User: The target is shikimate kinase from Psychrobacter arcticus: MVEELPSVFLVGPMGAGKTTIGRLLAKQLGRTFVDSDWYVESQTGADIAWIFDKEGEAGFRERETRAIDELTQQPQIVLATGGGAVMAAENREFLKQRGIVIYLNAPVDVQMARTAKDKSRPLLQQPNPRKILQGLYSARDPLYRQVAHIIMPTGHTYPRHMVNQLLQQLNSFCASTSVVSEPEKD

The starting minibinder is: SDELEKIIESLKAQARFLRRIIRIIKKQGDVKDPETRKIIRKLRRELMELMEELMELKEYEESKQ

Predicted complex (target, then binder):
């Protein structure tokens, strides 16, 4: 199993459950969970707000690309990426080529309907968030789909059930890639 | 737009507030206490999400120009 299942990379909008699903999936696979934003903070010793304030968005995005390059080369991990990571072509290439990409697809209605901790998303607290969320979704959904090997709809499935579905899809993915190697008899 | 710019400024203010709260808790709280560490981790996650949202909105604003 270890050599036949590549590292797993989660993409999708903020609030799609990348951290929750990623931690559970990593636990079930016996793998390390890594978050690229936390990795950037650990490597710099500064929080993202400080990086943004001193170096701007471009500075953070350069550090994000380096983090993704480094992390996607590690075997046996489950990596959660920031929602905007797919905006850079380099990141899309690293993700697509180096592991199995899971797109946690949370359409605007699902993002609007989230409750509790996920509903704390700052944009959802602002006036008229739907139009802005739709604009973000329209810009990013094609890019998420471009890199994804597995697309998992979110919204009506509890985390435990979603992880079980993902495990089944990952096993099918691995099985289909290994079946071709069996030689003909005779 | 004016509405998007106002939202961006509001989120910047929230980020500054969260950073201040985290600093206060680390300075005055018992950082070895499990409940205190749990609160700090929660607030840092909120700050990280706020900063991601802020970057997304600024990039979206620029793409409309």
């Amino acid at each position: 199993m270890v050599e036949e299942l590549p590292s797993v990379f989660l993409v999708g909008p903020m609030g799609a459950g990348k951290t929750t699903i990623g931690r559970l999936l990593a636990k079930q696979l016996g793998r390390t969970f890594v978050d690229s934003d936390w990795y950037v903070e650990s490597q710099t010793g500064a929080d993202i707000a400080w990086i943004f304030d001193k170096e701007g968005e471009a500075g953070f995005r350069e550090r994000e690309t380096r983090a993704i390059d480094e992390l996607t080369q590690q075997p046996q991990i489950v990596l959660a990426t920031g929602g905007g990571a797919v905006m850079a072509a380099e990141n899309r290439e690293f993700l697509k080529q180096r592991g199995i990409v899971i797109y946690l697809n949370a359409p605007v209605d699902v993002q609007m309907a989230r409750t509790a901790k996920d509903k704390s998303r700052p944009l959802l607290q602002q006036p008229n968030p739907r139009k802005i969320l739709q604009g973000l979704y329209s810009a990013r959904d094609p890019l998420y789909r471009q890199v994804a090997h597995i697309i998992m709809p979110t919204g009506h499935t509890y985390p435990r059930h979603m992880v079980n579905q993902l495990l089944q899809q990952l096993n099918s993915f691995c099985a289909s890639t290994s079946v071709v190697s069996e030689p003909e008899k005779d | 737009s004016d509405e998007l710019e106002k939202i961006i400024e509001s989120l910047k203010a929230q980020a500054r507030f969260l950073r201040r709260i985290i600093r206060i808790i680390k300075k005055q709280g018992d950082v070895k206490d499990p409940e205190t560490r749990k609160i700090i981790r929660k607030l840092r996650r909120e700050l990280m999400e706020l900063m991601e949202e802020l970057m997304e909105l600024k990039e979206y604003e620029e793409s409309k120009q």

Where do they meet?

Reply: The binder's second helix makes most of the contacts, running past the target's acidic Asp37 and Glu41, hydrophobic Ile48, Phe52 and Phe60, and basic Arg61, Arg121 and Arg140. All structures and binding changes here are computed, with none measured in a lab.

User: What does changing the binder's glutamate 49 to threonine do?

Reply: It is predicted to be neutral, so the starting design remains the parent. Glutamate rests against target Met14, while the shorter threonine only grazes Met14, Ser120 and Arg121. The lost packing seems dispensable.

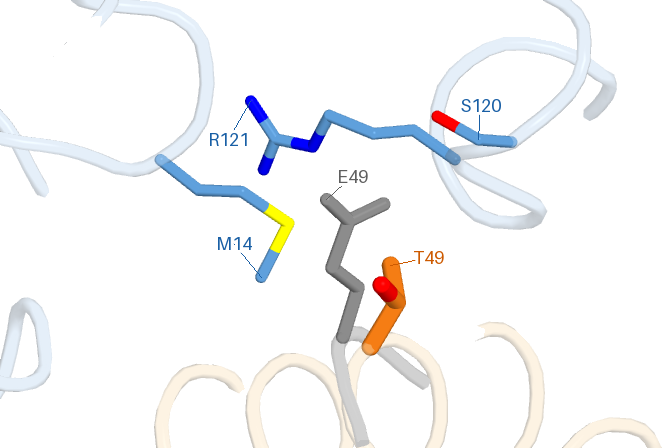
Glutamate 49 to threonine near target Met14, Ser120 and Arg121, with the old side chain gray, the new orange and the target blue. These views use one predicted model apiece and draw its polar contacts as dashes; the text follows the consensus of the predictions, so the two can differ.

User: What about glutamine 14 to threonine, leucine 50 to methionine and leucine 57 to methionine?

Reply: This variant is inferior by the score. In the parent, Leu50 lies against target Pro122, while Gln14 brushes target Gln126 and Leu57 skims target Leu123, Ile132 and Leu136. The variant cannot be placed reliably, so contacts offer no explanation.

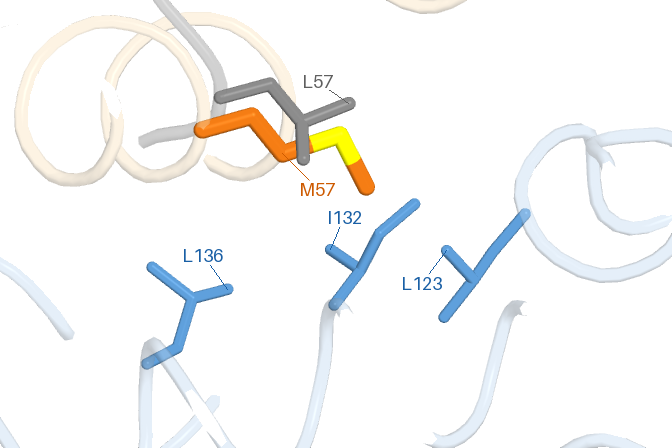
Leucine 57 to methionine near target Leu123, Ile132 and Leu136.

User: And arginine 45 to tryptophan?

Reply: Predicted binding is about the same. Arginine has no lasting partner, whereas tryptophan meets target Thr19 and Trp38. The binder's Arg19 loses its salt bridge to target Asp47, perhaps offsetting that gain.

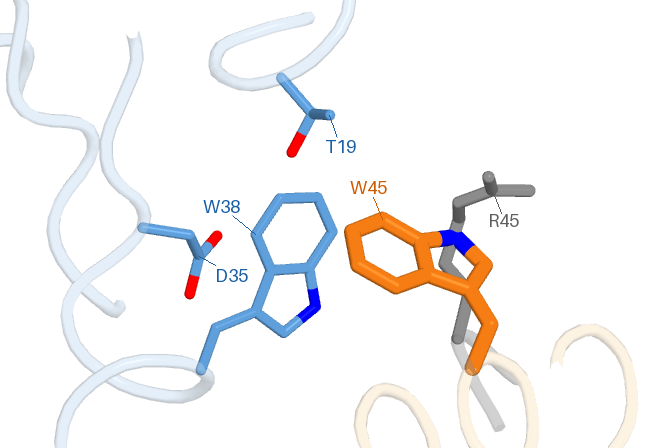
Arginine 45 to tryptophan near target Thr19, Asp35 and Trp38.

User: Suppose we combine glutamate 49 to threonine, glutamate 53 to aspartate and glutamate 59 to aspartate?

Reply: That is predicted to boost binding greatly, and it becomes the parent. Thr49 now touches target Arg121. Asp53 keeps the salt bridge to Arg121 and adds a hydrogen bond to the target's Leu123 backbone. Asp59 still pairs with target Arg61 and Arg140, though close to the target's Glu57. Shorter acids may hold these pairings with less flexibility, but neither aspartate is tested alone.

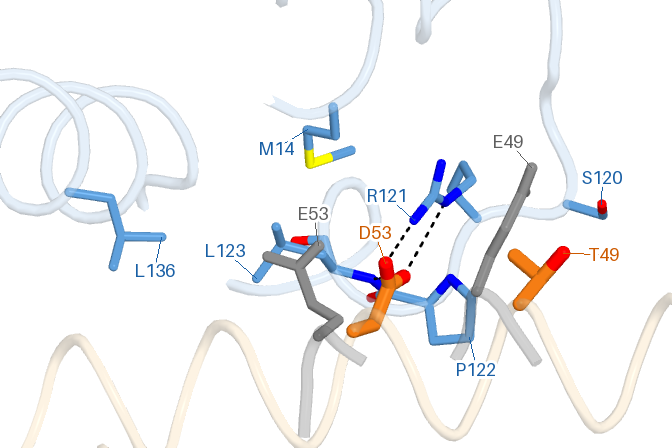
Glutamate 53 to aspartate and glutamate 49 to threonine near target Arg121, Pro122 and Leu123.

User: How does glutamate 52 to arginine fare?

Reply: It is expected to be a stronger binder and is carried forward. Glutamate sits close to target Asp37, like charge against like. Arginine forms salt bridges with both Asp35 and Asp37 and touches target Met14, probably turning repulsion into attraction.

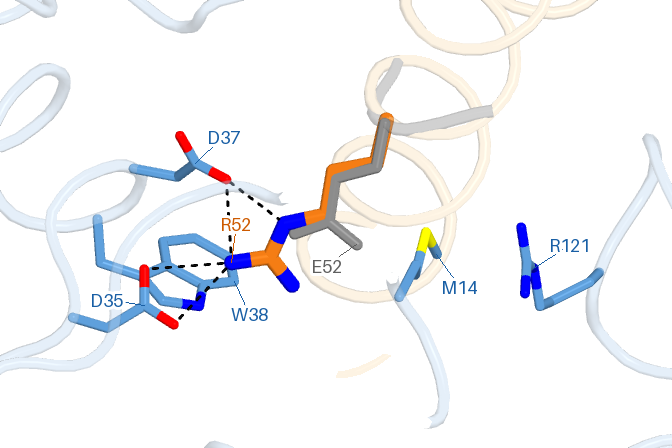
Glutamate 52 to arginine near target Met14, Asp35 and Asp37.

User: What of leucine 47 to glutamate, leucine 54 to alanine and lysine 58 to leucine?

Reply: Together they are predicted to weaken binding sharply. Leu47 lies against target Asp47 and Ala49, and glutamate there brings a negative charge beside that aspartate. Positions 54 and 58 both lose contact with target Phe52, with Leu58 touching target Glu57 instead. Repulsion and lost packing could both contribute.

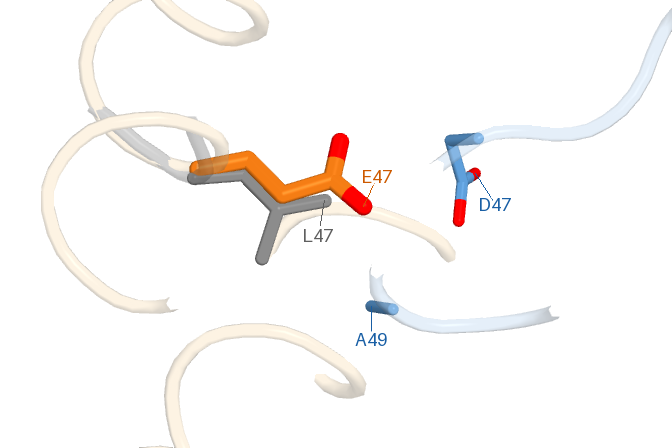
Leucine 47 to glutamate near target Asp47 and Ala49.

User: And leucine 50 to phenylalanine, aspartate 53 to glutamine and aspartate 59 to glutamine?

Reply: The combination is predicted to be deleterious. Phe50 still meets target Pro122, Gln53 keeps the backbone hydrogen bond, and Gln59 hydrogen-bonds to target Arg140. But the aspartates' salt bridges to target Arg121, Arg61 and Arg140 vanish, a plausible cause that these grouped changes cannot establish.

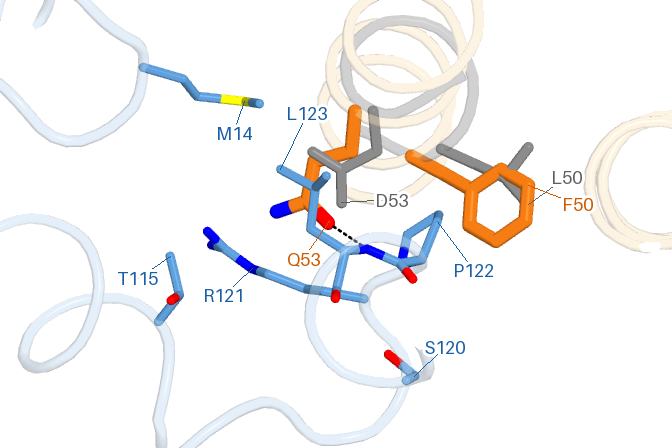
Aspartate 53 to glutamine and leucine 50 to phenylalanine near target Arg121, Pro122 and Leu123.

User: What about methionine 48 to lysine, arginine 52 to histidine and glutamate 56 to phenylalanine?

Reply: This is expected to be a much weaker binder, and no dependable arrangement emerges. The variant replaces Met48, which nestles against target Trp38 and Ile48, along with the residues that form salt bridges to target Asp35, Asp37 and Arg140. Any of these losses might matter.

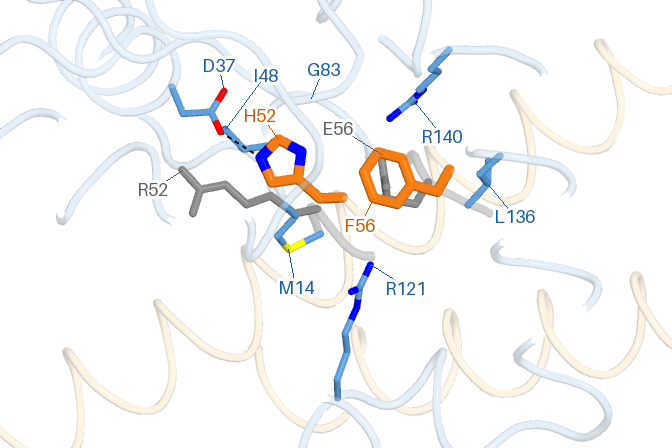
Glutamate 56 to phenylalanine and arginine 52 to histidine near target Asp37, Leu136 and Arg140.

User: Methionine 55 to phenylalanine?

Reply: The score is essentially level, so methionine stays. It touches target Phe60, and the ring also reaches Ile48, Phe52 and Glu57, while the binder's Leu50 loses target Pro122. There seems to be room for bulk, but no reward.

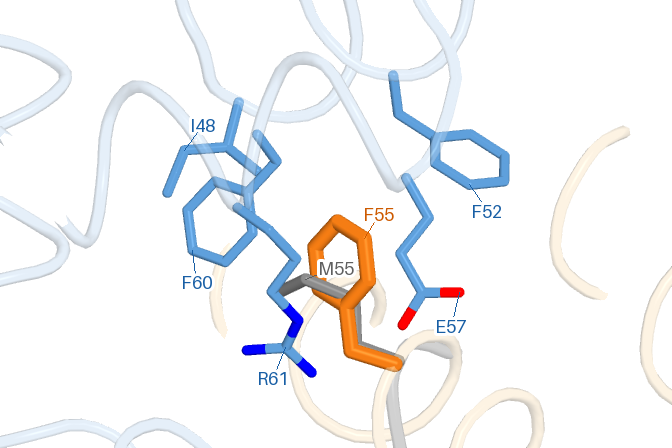
Methionine 55 to phenylalanine near target Ile48, Phe52 and Phe60.

User: What happens with leucine 54 to glutamate?

Reply: It is predicted to diminish binding severely. Both side chains contact target Phe52, but a carboxylate is probably a poor partner for that nonpolar ring. The binder's Arg19 also loses its salt bridge to target Asp47.

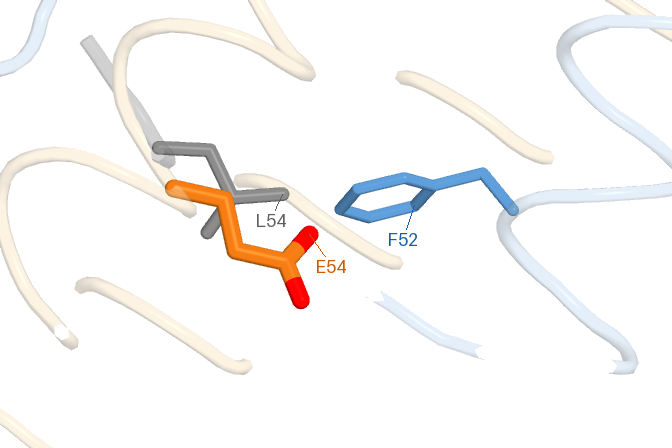
Leucine 54 to glutamate beside target Phe52.

User: And methionine 48 to valine?

Reply: That variant is far inferior by the score. Methionine spans target Asp37, Trp38, Glu41 and Ile48. With valine the binder's position is uncertain, so the reason is a guess: a short, branched side chain may lack the reach, and it suits a helix less well.

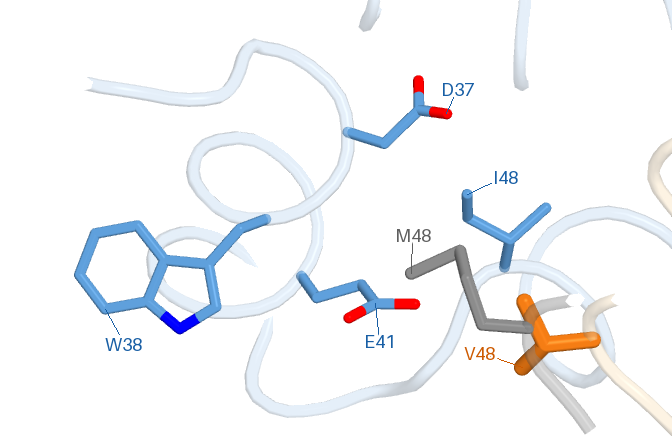
Methionine 48 to valine near target Asp37, Trp38, Glu41 and Ile48.

User: How about arginine 45 to tryptophan, aspartate 59 to leucine and tyrosine 60 to phenylalanine?

Reply: These are predicted to weaken binding greatly, and the complex cannot be modelled with confidence. Leucine cannot keep Asp59's salt bridges, and phenylalanine removes the hydroxyl from a ring lying on target Ile132, Gly135 and Leu136. Trp45 was neutral on an earlier parent, so suspicion falls on the other two.

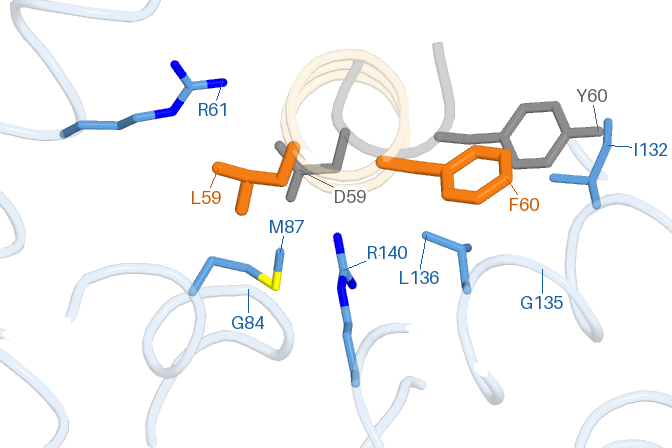
Aspartate 59 to leucine and tyrosine 60 to phenylalanine near target Arg61, Leu136 and Arg140.

User: Leucine 54 to aspartate?

Reply: It is predicted to be deleterious, though less so than glutamate. Aspartate keeps contact with target Phe52 and also approaches the like-charged target Glu57. Both acids suggest a preference for a nonpolar residue here, but the contacts don't explain why aspartate costs less.

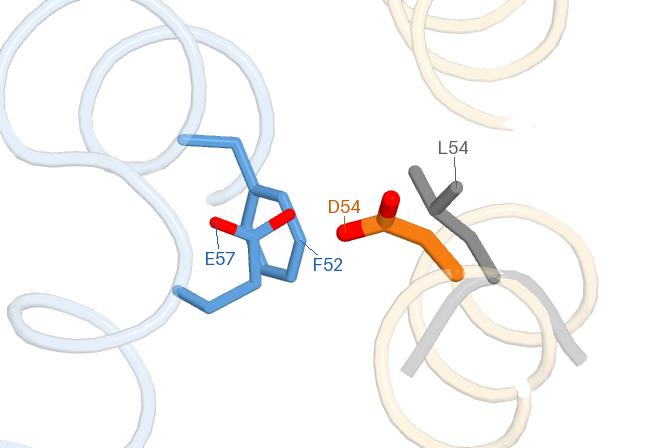
Leucine 54 to aspartate near target Phe52 and Glu57.

User: What does arginine 19 to lysine do, on the first helix?

Reply: It is expected to make a far weaker binder. Lysine still lies against target Ala49 and Trp50 but loses arginine's packing and salt bridge with target Asp47. Arginine's longer reach and flat tip may fit better. The bridge alone is unlikely to explain it, since the neutral Trp45 variant also lacks it.

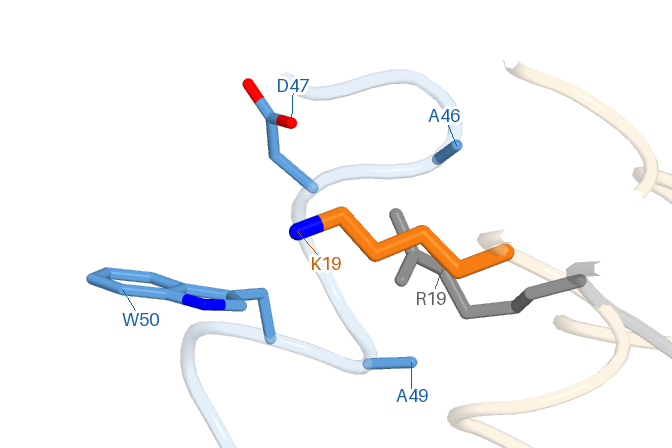
Arginine 19 to lysine near target Asp47, Ala49 and Trp50.

User: And lysine 58 to leucine by itself?

Reply: It is predicted to be neutral, and lysine stays. Leucine keeps the contact with target Phe52 and adds Glu57. This suggests that the earlier triple change containing it suffers mainly from position 47, position 54 or both.

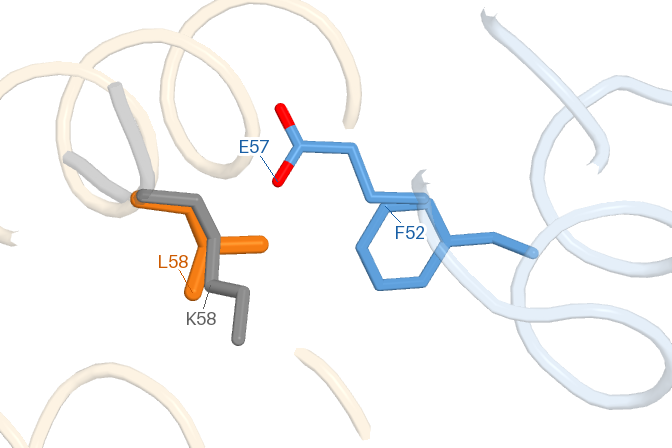
Lysine 58 to leucine near target Phe52 and Glu57.

User: What about serine 63 to isoleucine?

Reply: This is predicted to strengthen binding, and it becomes the parent. Serine scarcely reaches target Ala139, while isoleucine settles against both Ala139 and Leu136, probably covering more nonpolar surface. The binder's Arg16 and Ile22 also gain contacts, with target Asp53 and Ala46 respectively.

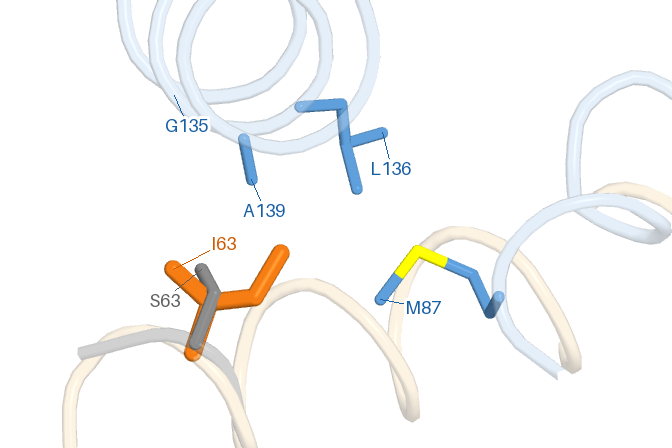
Serine 63 to isoleucine near target Met87, Leu136 and Ala139.

User: Glutamate 56 to aspartate?

Reply: Predicted binding hardly moves, so glutamate is retained. Either acid pairs with target Arg140 and touches Leu123 and Leu136, so length seems to matter little here. The binder's Arg52 loses its bridge to target Asp35 without an evident net cost.

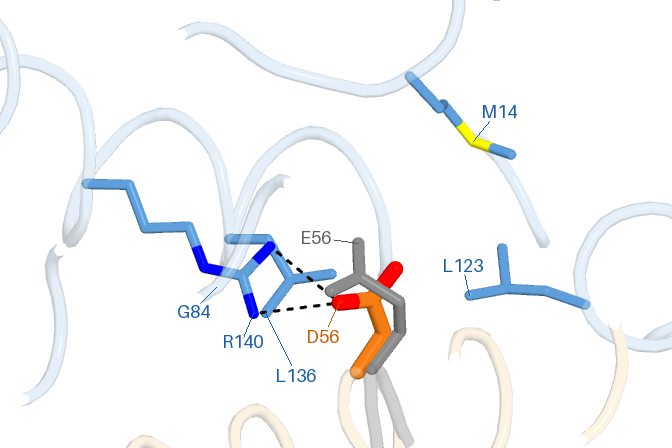
Glutamate 56 to aspartate near target Leu123, Leu136 and Arg140.

User: And isoleucine 7 to leucine?

Reply: This one is predicted to be neutral, leaving the parent in place. Both isomers rest on target Gln126, which apparently accepts either shape.

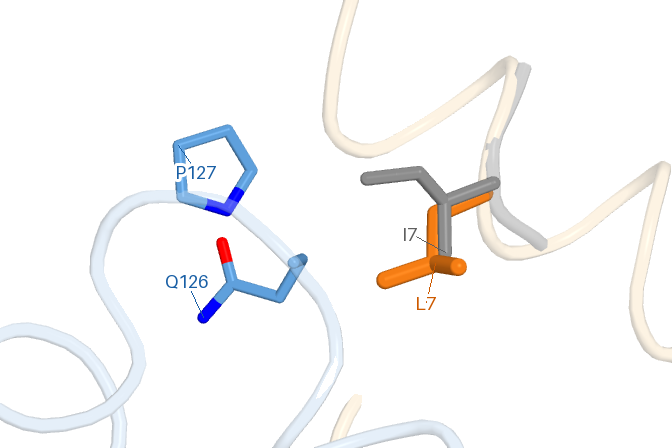
Isoleucine 7 to leucine near target Gln126 and Pro127.

User: Which design is best overall?

Reply: The one carrying Thr49, Arg52, Asp53, Asp59 and Ile63. It has a confidently modelled interface and is expected to be a much stronger binder than the start. Its sequence is: SDELEKIIESLKAQARFLRRIIRIIKKQGDVKDPETRKIIRKLRRELMTLMRDLMELKDYEEIKQ

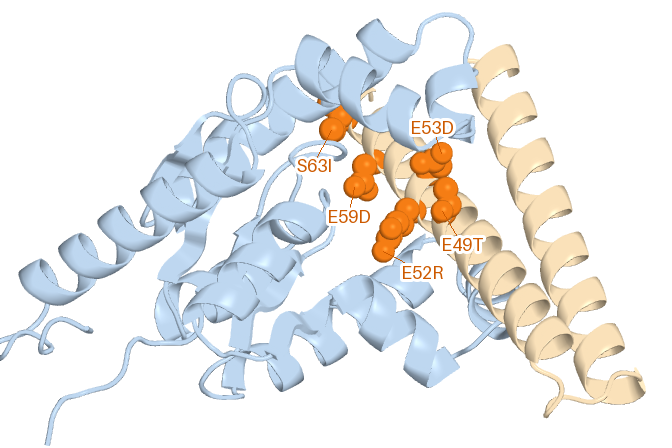
The final complex, with the target pale blue, the binder pale orange and the changed side chains as orange spheres.

User: So what does this target want from a binder?

Reply: The predictions favor matched charges along the second helix: arginine at 52 facing target Asp35 and Asp37, and acids at 53, 56 and 59 facing target Arg121, Arg140 and Arg61. The aspartates at 53 and 59 are supported only as part of a group, while 56 accepts either acid.

They also favor nonpolar packing, with Met48 near target Asp37 and Glu41, Leu54 on target Phe52, and Ile63 on target Leu136 and Ala139. On the first helix, position 19 prefers arginine against target Asp47 and Trp50. Positions 7, 45, 49, 55 and 58 tolerate the alternatives tried singly.

They disfavor acids at 52 and 54, valine at 48 and lysine at 19. Less certainly, since the evidence comes from combined changes, they argue against an acid at 47 and against removing the charges at 53 and 59.